Interviewer: How does the starting nanobody sit on its target, bacteriophage lambda head decoration protein D?

Target: MSKRLDETIGAVGFDNLINGQYPPAEVFTVKIRKEATEAKIYKRGTVLALSTGTAGDGLRVILGTTAKSNETLTANCVLADDVEVGTASDAVATAYRTGHFNENSLITDNSHAISETDKEALRSAGILLSDAVAY

Starting design: QVQLVESGGGLVQAGGSLRLSCAASGSDLSKYLTGWYRQAPGKQRELVAAIEIDGEISYADSVKGRFTLSRDNAKNTVYLQMNSLKPEDTAVYYCNVLGERSYWGQGTQVTVSS

Predicted starting complex, target first:
Amino acid sequence: MSKRLDETIGAVGFDNLINGQYPPAEVFTVKIRKEATEAKIYKRGTVLALSTGTAGDGLRVILGTTAKSNETLTANCVLADDVEVGTASDAVATAYRTGHFNENSLITDNSHAISETDKEALRSAGILLSDAVAY
Amino acid sequence: QVQLVESGGGLVQAGGSLRLSCAASGSDLSKYLTGWYRQAPGKQRELVAAIEIDGEISYADSVKGRFTLSRDNAKNTVYLQMNSLKPEDTAVYYCNVLGERSYWGQGTQVTVSS
């Protein structure tokens, strides 16, 4: 059983998201595109994709979201704290722009499997994925 | 051992103002993303305003233009100036420091009456 120093990131005392010291986790704020029909709570560890292209809006959505016509969604960062995303406005949230994370703790939309293309995009952003490491 | 001490909460009438303070010890706030969250009864805790390491400030849309976040590095303190307060701003407000580790204050109650 792996153990590491229990530091609260978000609300819980046991957290397997961060899986190594390198690269160091760096945080920033992002805006997440509002939901269309009903509010949803996005959990810490959710992989967010950046929206680009001629129909892109520069916001983030959960990786696995269906792209609009002429929108490109590229895996980009990992949500650092739970956030409620409502229907009235985009939500501001904190995310890791870099870091080393446990792939098994990551969350996507529509049961999206994290592809090799997704992993390459994350690595280019400064995010490394691996399995949990025993302490 | 980061400790965060919040102050400045209280009861205020709608349209009024409050200034929240968060004094940190044990760490230099300029090295972390620092922010204010709030949680109203029965609601999810939400990010209200944050300042990044490089000094860039972000606000939730619901408070933009009414709230101003600032940082005083000499005092190792962040402030949230809250103007034009509305009853929906009623919540416990928490100071947060985020890097690889996350630190929270105990919270300060803000109550806005109509």
């Amino acid at each position: 059983m792996s153990k590491r120093l229990d530091e609260t990131i978000g609300a819980v005392g046991f957290d397997n998201l961060i899986n190594g010291q390198y690269p160091p986790a760096e945080v920033f704020t992002v805006k997440i595109r509002k939901e269309a029909t009903e509010a949803k709570i996005y959990k810490r560890g959710t992989v967010l994709a950046l929206s680009t292209g001629t129909a892109g809006d520069g916001l983030r959505v959960i990786l696995g979201t269906t792209a609009k016509s002429n929108e490109t969604l590229t895996a980009n960062c990992v949500l650092a704290d739970d956030v409620e995303v409502g229907t009235a406005s985009d939500a501001v949230a904190t995310a890791y722009r870099t870091g080393h994370f446990n792939e098994n703790s990551l969350i996507t939309d529509n049961s999206h499997a994290i592809s090799e293309t997704d992993k390459e995009a994350l690595r280019s952003a400064g995010i490394l994925l691996s399995d949990a490491v025993a302490y | 051992q980061v400790q965060l001490v919040e102050s400045g909460g209280g009861l205020v009438q709608a349209g009024g103002s409050l200034r929240l303070s968060c004094a940190a010890s044990g760490s230099d706030l300029s090295k972390y993303l620092t922010g204010w969250y709030r949680q109203a009864p029965g609601k999810q805790r939400e990010l209200v305003a944050a300042i990044e390491i490089d000094g860039e400030i972000s606000y939730a849309d619901s408070v933009k233009g009414r709230f101003t976040l600032s940082r005083d590095n000499a005092k190792n303190t962040v402030y949230l100036q809250m103007n034009s307060l509305k009853p929906e701003d009623t919540a416990v407000y928490y100071c947060n420091v985020l890097g690889e580790r996350s630190y929270w204050g105990q919270g300060t109650q803000v109550t806005v009456s109509s």

Designer: Every structure and binding outcome here is computed, not measured. Numbering runs sequentially along each chain, without an antibody scheme.

The binder lies across the target's strands. Its Leu33 and Leu98 cover target Val27 and Thr94, with Leu33 also reaching Phe28. Binder Glu52 and Ser58 hydrogen-bond to target Thr29, and its Glu52, Asp61 and Arg101 form salt bridges with target Arg97, Lys31 and Glu7, respectively.

Interviewer: What does the first step, S58A+E100R, do?

Designer: It is predicted to bind worse. Alanine in CDR2 lacks the hydroxyl that bonds to target Thr29, while arginine reverses a CDR3 charge near target Ile18 and Gln21. The variant has no reliable placement, so I cannot separate their effects.

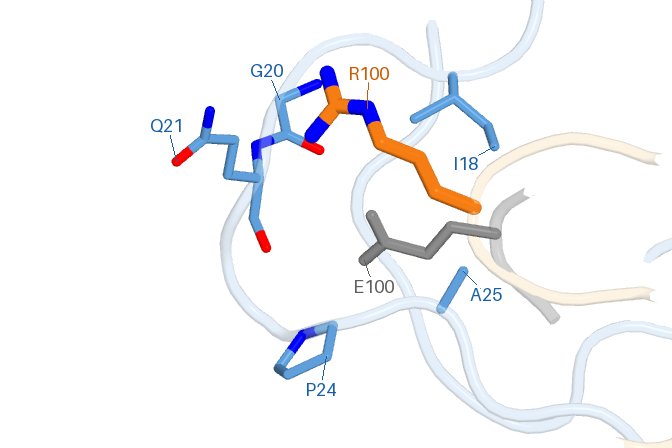
E100R beside target Ile18, Gln21 and Ala25, with the old side chain gray, the new one orange and target residues blue. Here and below, any dashes link polar atoms that lie close in one sampled model; the text goes by what most predictions agree on, which may be fewer bonds.

Interviewer: And S58E+G99A?

Designer: Predicted binding is much weaker. Glutamate brings length and charge beside target Thr29, and alanine adds a methyl where CDR3 grazes target Val27 and Tyr96. Crowding is possible, though the new contacts are uncertain.

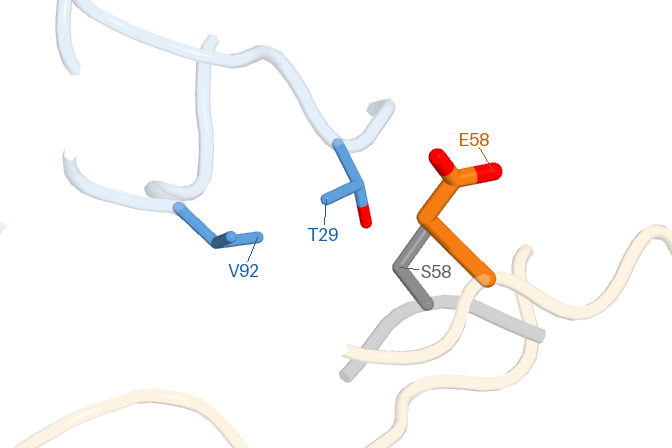
S58E beside target Thr29 and Val92.

Interviewer: What about A50L+L98T?

Designer: The modelled interaction gets far weaker, with no dependable pose. Leucine enlarges a CDR2 residue that only skims target Thr29. Threonine is shorter and more polar than binder Leu98, so it may cover target Val27 and Thr94 poorly.

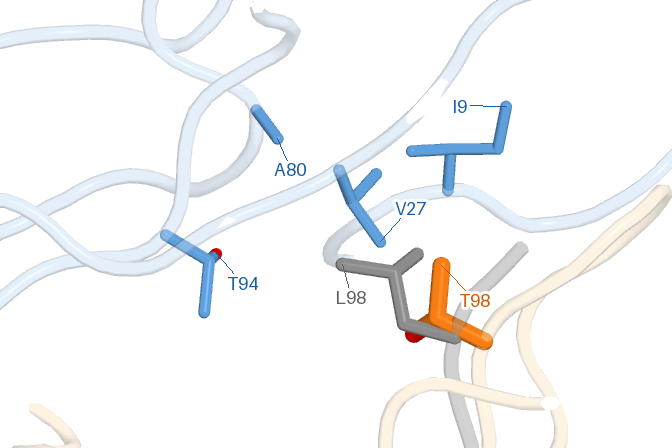
L98T overlaid on the earlier pose, with target Val27, Ala80 and Thr94.

Interviewer: How does R101L+Y103R fare in CDR3?

Designer: It is predicted to destabilize the complex greatly. Leucine cannot keep the salt bridge to target Glu7. Binder Tyr103 only brushes that glutamate, and an arginine there apparently fails to compensate, although its placement is unresolved.

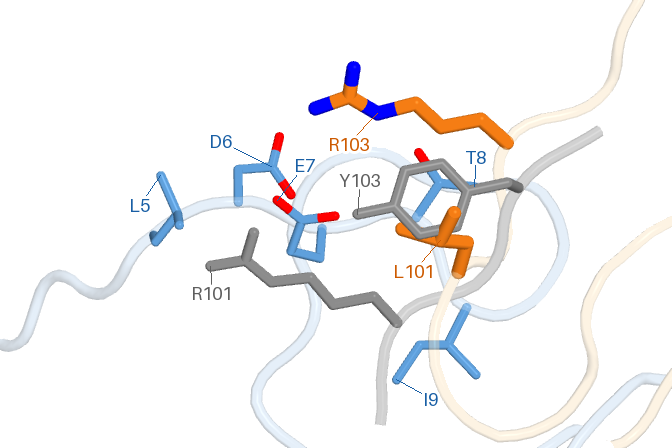
R101L+Y103R overlaid on the earlier pose, with target Asp6, Glu7 and Ile9.

Interviewer: What happens with L33I+Y103R?

Designer: It is predicted to bind much worse, and no trustworthy pose emerges. Isoleucine branches closer to the backbone, which may spoil CDR1's fit against target Val27, Phe28 and Thr94. Y103R also features in the previous step, however, and could contribute to both losses.

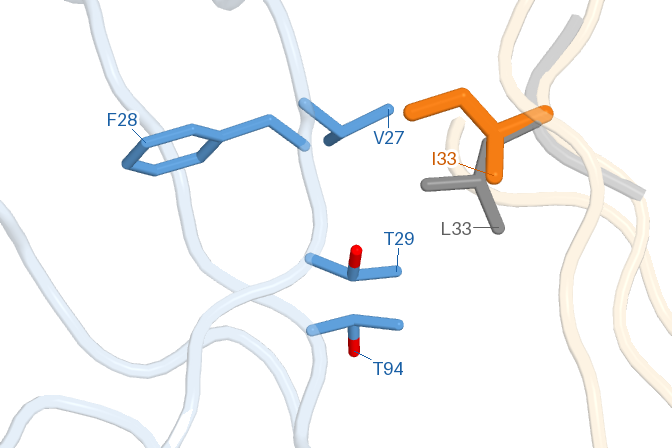
L33I overlaid on the earlier pose, with target Val27, Phe28 and Thr94.

Interviewer: And E52D+R101G?

Designer: Predicted binding is weaker. Aspartate keeps the CDR2 charge but may be too short to reach both Thr29 and Arg97 on the target. Glycine gives up the bridge to target Glu7. The resulting geometry is uncertain.

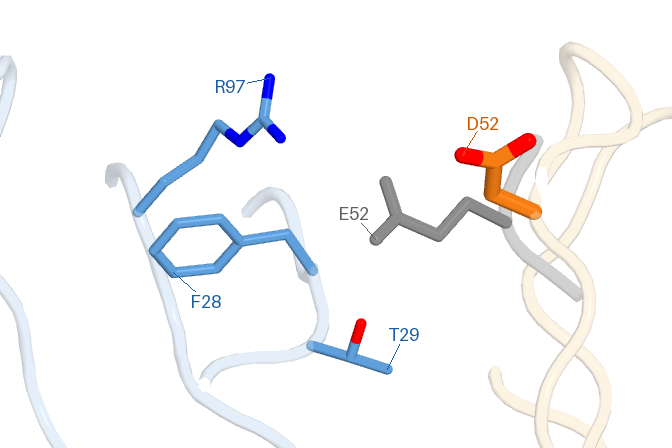
E52D overlaid on the earlier pose, with target Phe28, Thr29 and Arg97.

Interviewer: What does E52V+E100D do?

Designer: The modelled interaction gets much weaker, leaving no clear placement. Valine's side chain can neither hydrogen-bond to target Thr29 nor pair with target Arg97. The other swap shortens a CDR3 acid lying loosely against target Ile18 and Ala25.

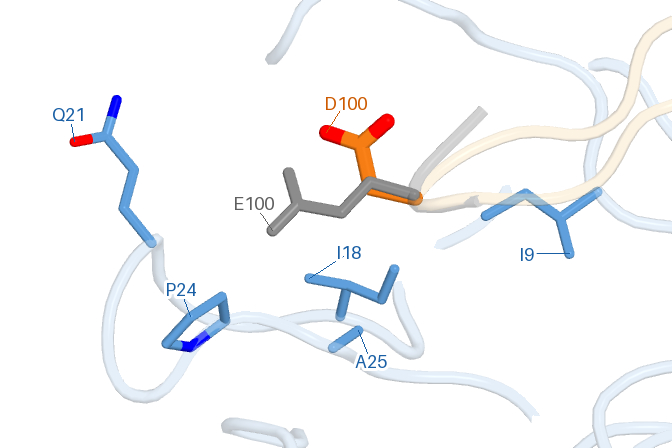
E100D overlaid on the earlier pose, with target Ile18, Gln21 and Ala25.

Interviewer: And the pairing E52V+R101L?

Designer: That is predicted to bind worse. Hydrocarbon replaces the charged partners of target Arg97 and Glu7. Losing those bridges is a plausible cause, but the pose is too uncertain to show what replaces them.

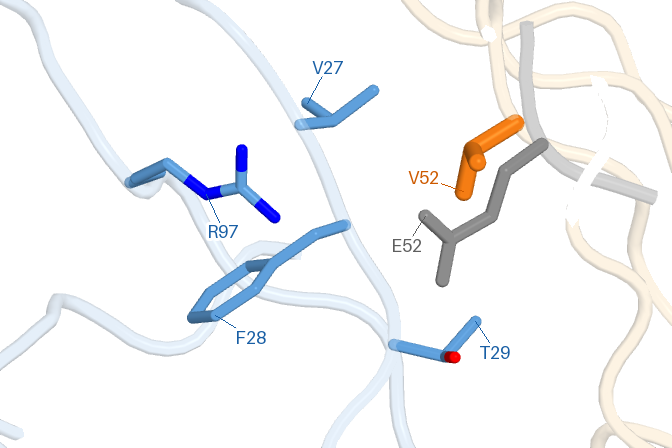
E52V beside target Phe28, Thr29 and Arg97.

Interviewer: How about L98I+S102G?

Designer: Predicted binding is far weaker, so the starting design remains the incumbent. Isoleucine reshapes the contact with target Val27 and Thr94, while glycine near target Ile9 may loosen CDR3. Without a settled pose, either explanation is tentative.

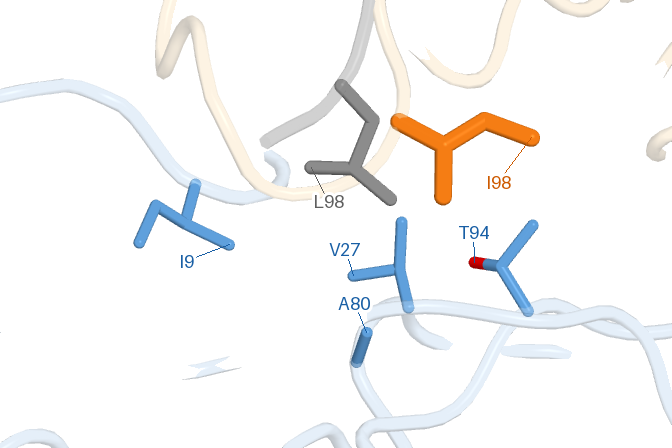
L98I overlaid on the earlier pose, with target Ile9, Val27 and Thr94.

Interviewer: What comes of L98K+R101Y?

Designer: The modelled interaction gets much stronger, and this becomes the incumbent. Binder Lys98 keeps the contacts with target Val27 and Thr94 and adds a salt bridge to Asp81. Lysine seems suited here because it offers a hydrocarbon stem and a charged tip. Position 101 trades its bridge to target Glu7 for contact with target Ile18. The pose also shifts, and neither swap can take sole credit.

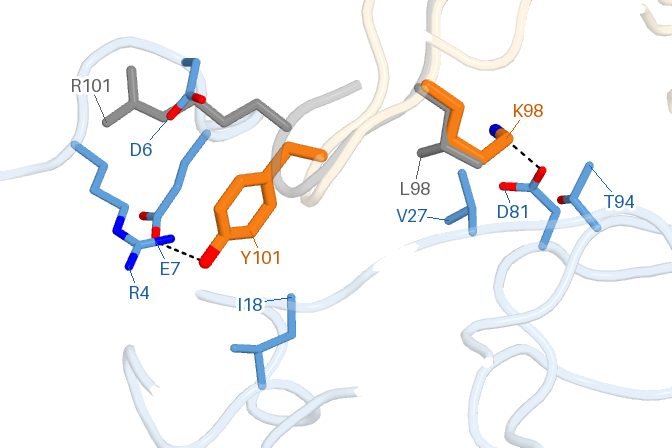
L98K+R101Y with target Glu7, Ile18, Val27, Asp81 and Thr94.

Interviewer: From that incumbent, what does L33Y+S58T do?

Designer: It is predicted to bind far worse. Tyrosine retains leucine's neighbours and adds hydrogen bonds to target Thr29 and Thr94. The binder shifts, and its Tyr37 also bonds to Thr94, while its Thr58 touches Thr29 without serine's hydrogen bond. These contacts do not readily explain such a large loss.

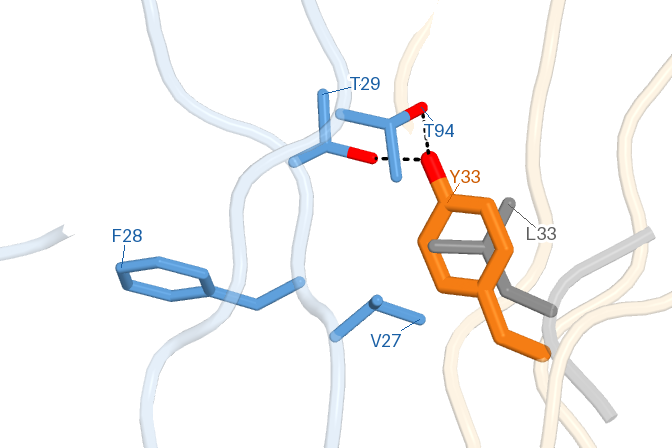
L33Y beside target Val27, Phe28, Thr29 and Thr94.

Interviewer: And L33Q+S58Q?

Designer: This pair is predicted to destabilize the complex substantially. In a shifted pose, binder Gln33 keeps target Val27 and bonds to Thr29, but loses Phe28 and Thr94. Binder Gln58 meets Thr29 without a hydrogen bond. Reduced nonpolar coverage may be the cost.

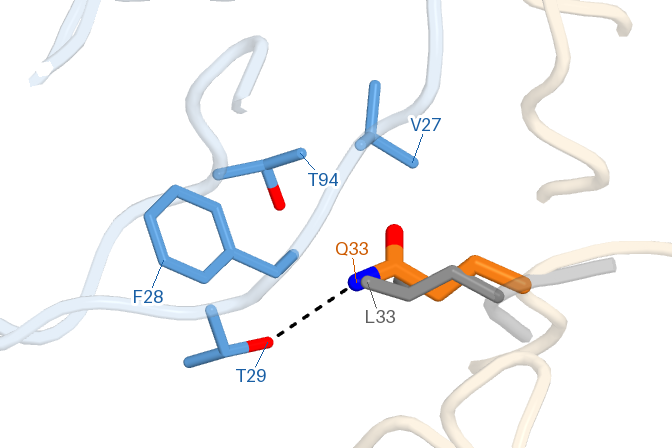
L33Q beside target Val27, Phe28, Thr29 and Thr94.

Interviewer: What about L33I+Y59V?

Designer: Predicted binding is much weaker, with no reliable arrangement. Valine removes a CDR2 ring that brushes target Val92, and isoleucine again changes the shape facing target Val27, Phe28 and Thr94. The pattern suggests a preference for binder Leu33, though no step isolates it.

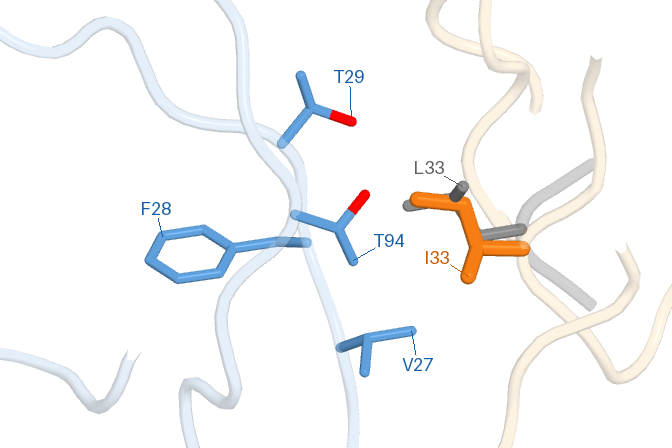
L33I beside target Val27, Phe28, Thr29 and Thr94.

Interviewer: How does K98L+Y101N turn out?

Designer: The modelled interaction gets far weaker. Leucine still covers target Val27 and Thr94, but target Asp81 loses both its salt bridge and a hydrogen bond from binder Tyr37. Binder Asn101 lets go of target Ile18. This suggests that the Asp81 contacts matter, without excluding a role for the ring at 101.

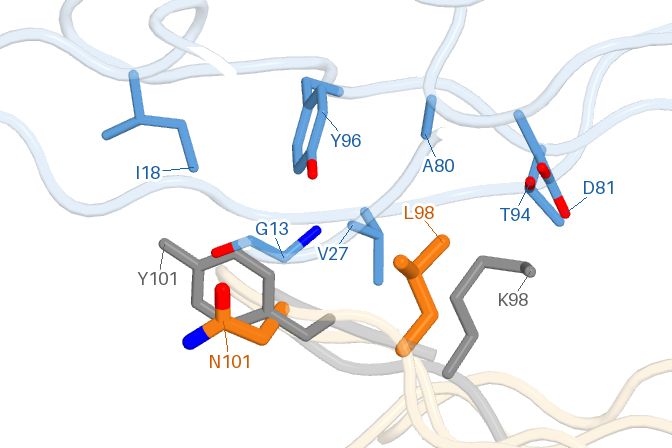
K98L+Y101N with target Ile18, Val27, Asp81 and Thr94.

Interviewer: And D54K+S58A in CDR2?

Designer: It is predicted to bind better, and both swaps join the incumbent. Position 54 has no lasting contact with the target before or after. Binder Ala58 stays against target Thr29 but loses the hydrogen bond, which therefore seems dispensable here. The contacts leave the gain unexplained, although the charge reversal could act at longer range.

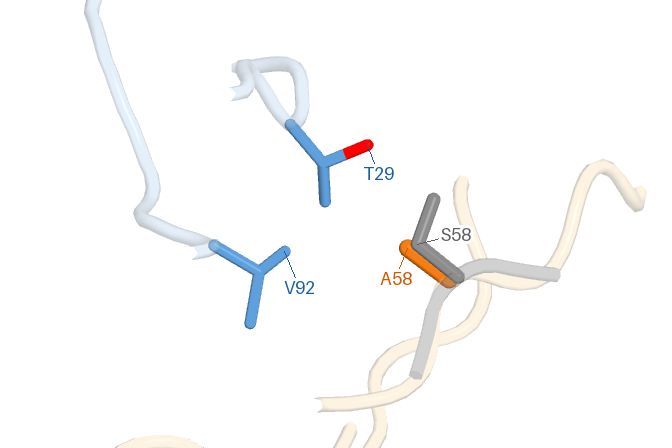
S58A beside target Thr29 and Val92.

Interviewer: What does T34V+E100R do on that background?

Designer: Predicted binding is essentially unchanged, so the incumbent stays. Neither residue at CDR1 position 34 engages the target consistently. Binder Arg100 keeps the contact with target Ile18 and the backbone hydrogen bond to Tyr96, exchanging contact with Ala25 for a bond to the backbone of Gly20.

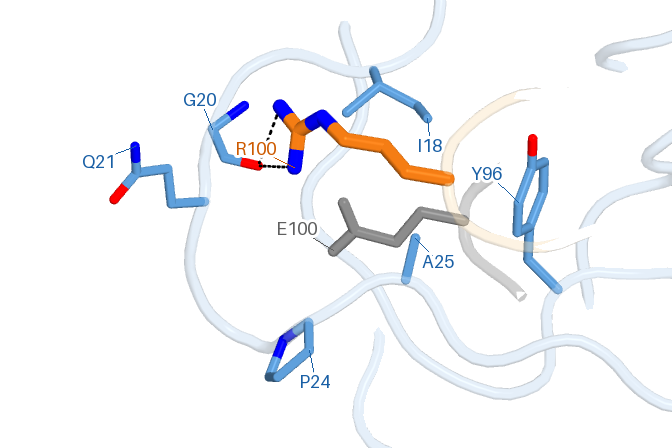
E100R beside target Ile18, Gly20, Ala25 and Tyr96.

Interviewer: And E52I+Y101N?

Designer: It is predicted to bind much worse, and its placement is unclear. Isoleucine cannot reproduce glutamate's polar bonds to target Thr29 and Arg97. Binder Tyr101 has no persistent target contact in this incumbent, so suspicion falls mainly on position 52.

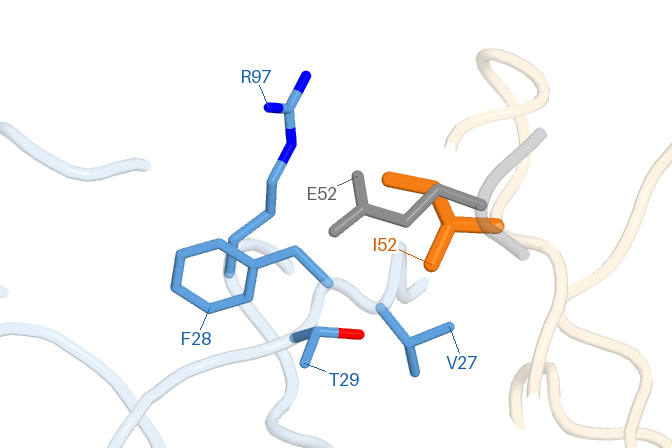
E52I beside target Phe28, Thr29 and Arg97.

Interviewer: What about A50V+E100Q?

Designer: The modelled interaction stays about level, and neither swap is kept. Binder Val50, like alanine, only skims target Thr29. Binder Gln100 preserves glutamate's contacts and adds a bond to the backbone of target Ala25. Elsewhere, binder Glu52 settles against Thr29, but the bridges to target Arg97 and Lys31 disappear. Gains and losses may cancel.

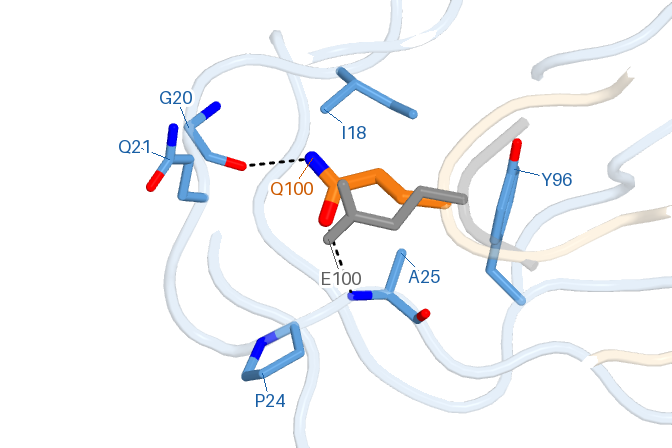
E100Q beside target Ile18, Ala25 and Tyr96.

Interviewer: Which design comes out best overall?

Designer: The one carrying D54K+S58A+L98K+R101Y. It is predicted to bind far better than the start, with a confidently modelled interface.

Final design: QVQLVESGGGLVQAGGSLRLSCAASGSDLSKYLTGWYRQAPGKQRELVAAIEIKGEIAYADSVKGRFTLSRDNAKNTVYLQMNSLKPEDTAVYYCNVKGEYSYWGQGTQVTVSS

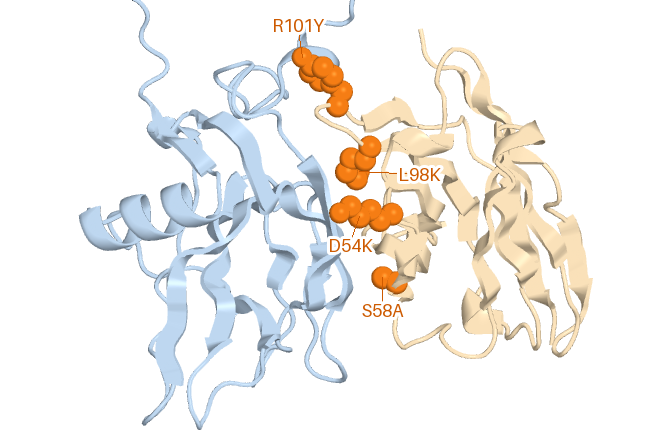
The whole final complex, with the target pale blue, the binder pale orange and side chains that differ from the start as orange spheres.

Interviewer: What does this target want from a binder?

Designer: The predictions favor leucine at binder position 33 over target Val27, Phe28 and Thr94, and glutamate at 52 reaching target Thr29 and Arg97. At 98 they favor lysine, which covers the same Val27 and Thr94 and joins binder Tyr37 in engaging target Asp81.

The framework supports this core: binder Gln44 meets target Ile41 and Glu84, binder Leu47 meets target Val92 and Ala93, and binder Asp61 pairs with target Lys31. A small side chain seems to suit 58. Position 100 accepts glutamate, glutamine or arginine in the improved design, perhaps because it bonds to target Tyr96 through its backbone.

Since the swaps come in pairs, these preferences are inferences. The predictions argue against reshaping binder Leu33, shortening Glu52 or making it nonpolar, enlarging position 58, or removing Lys98's charge. They also warn against assuming that extra hydrogen bonds make a better design.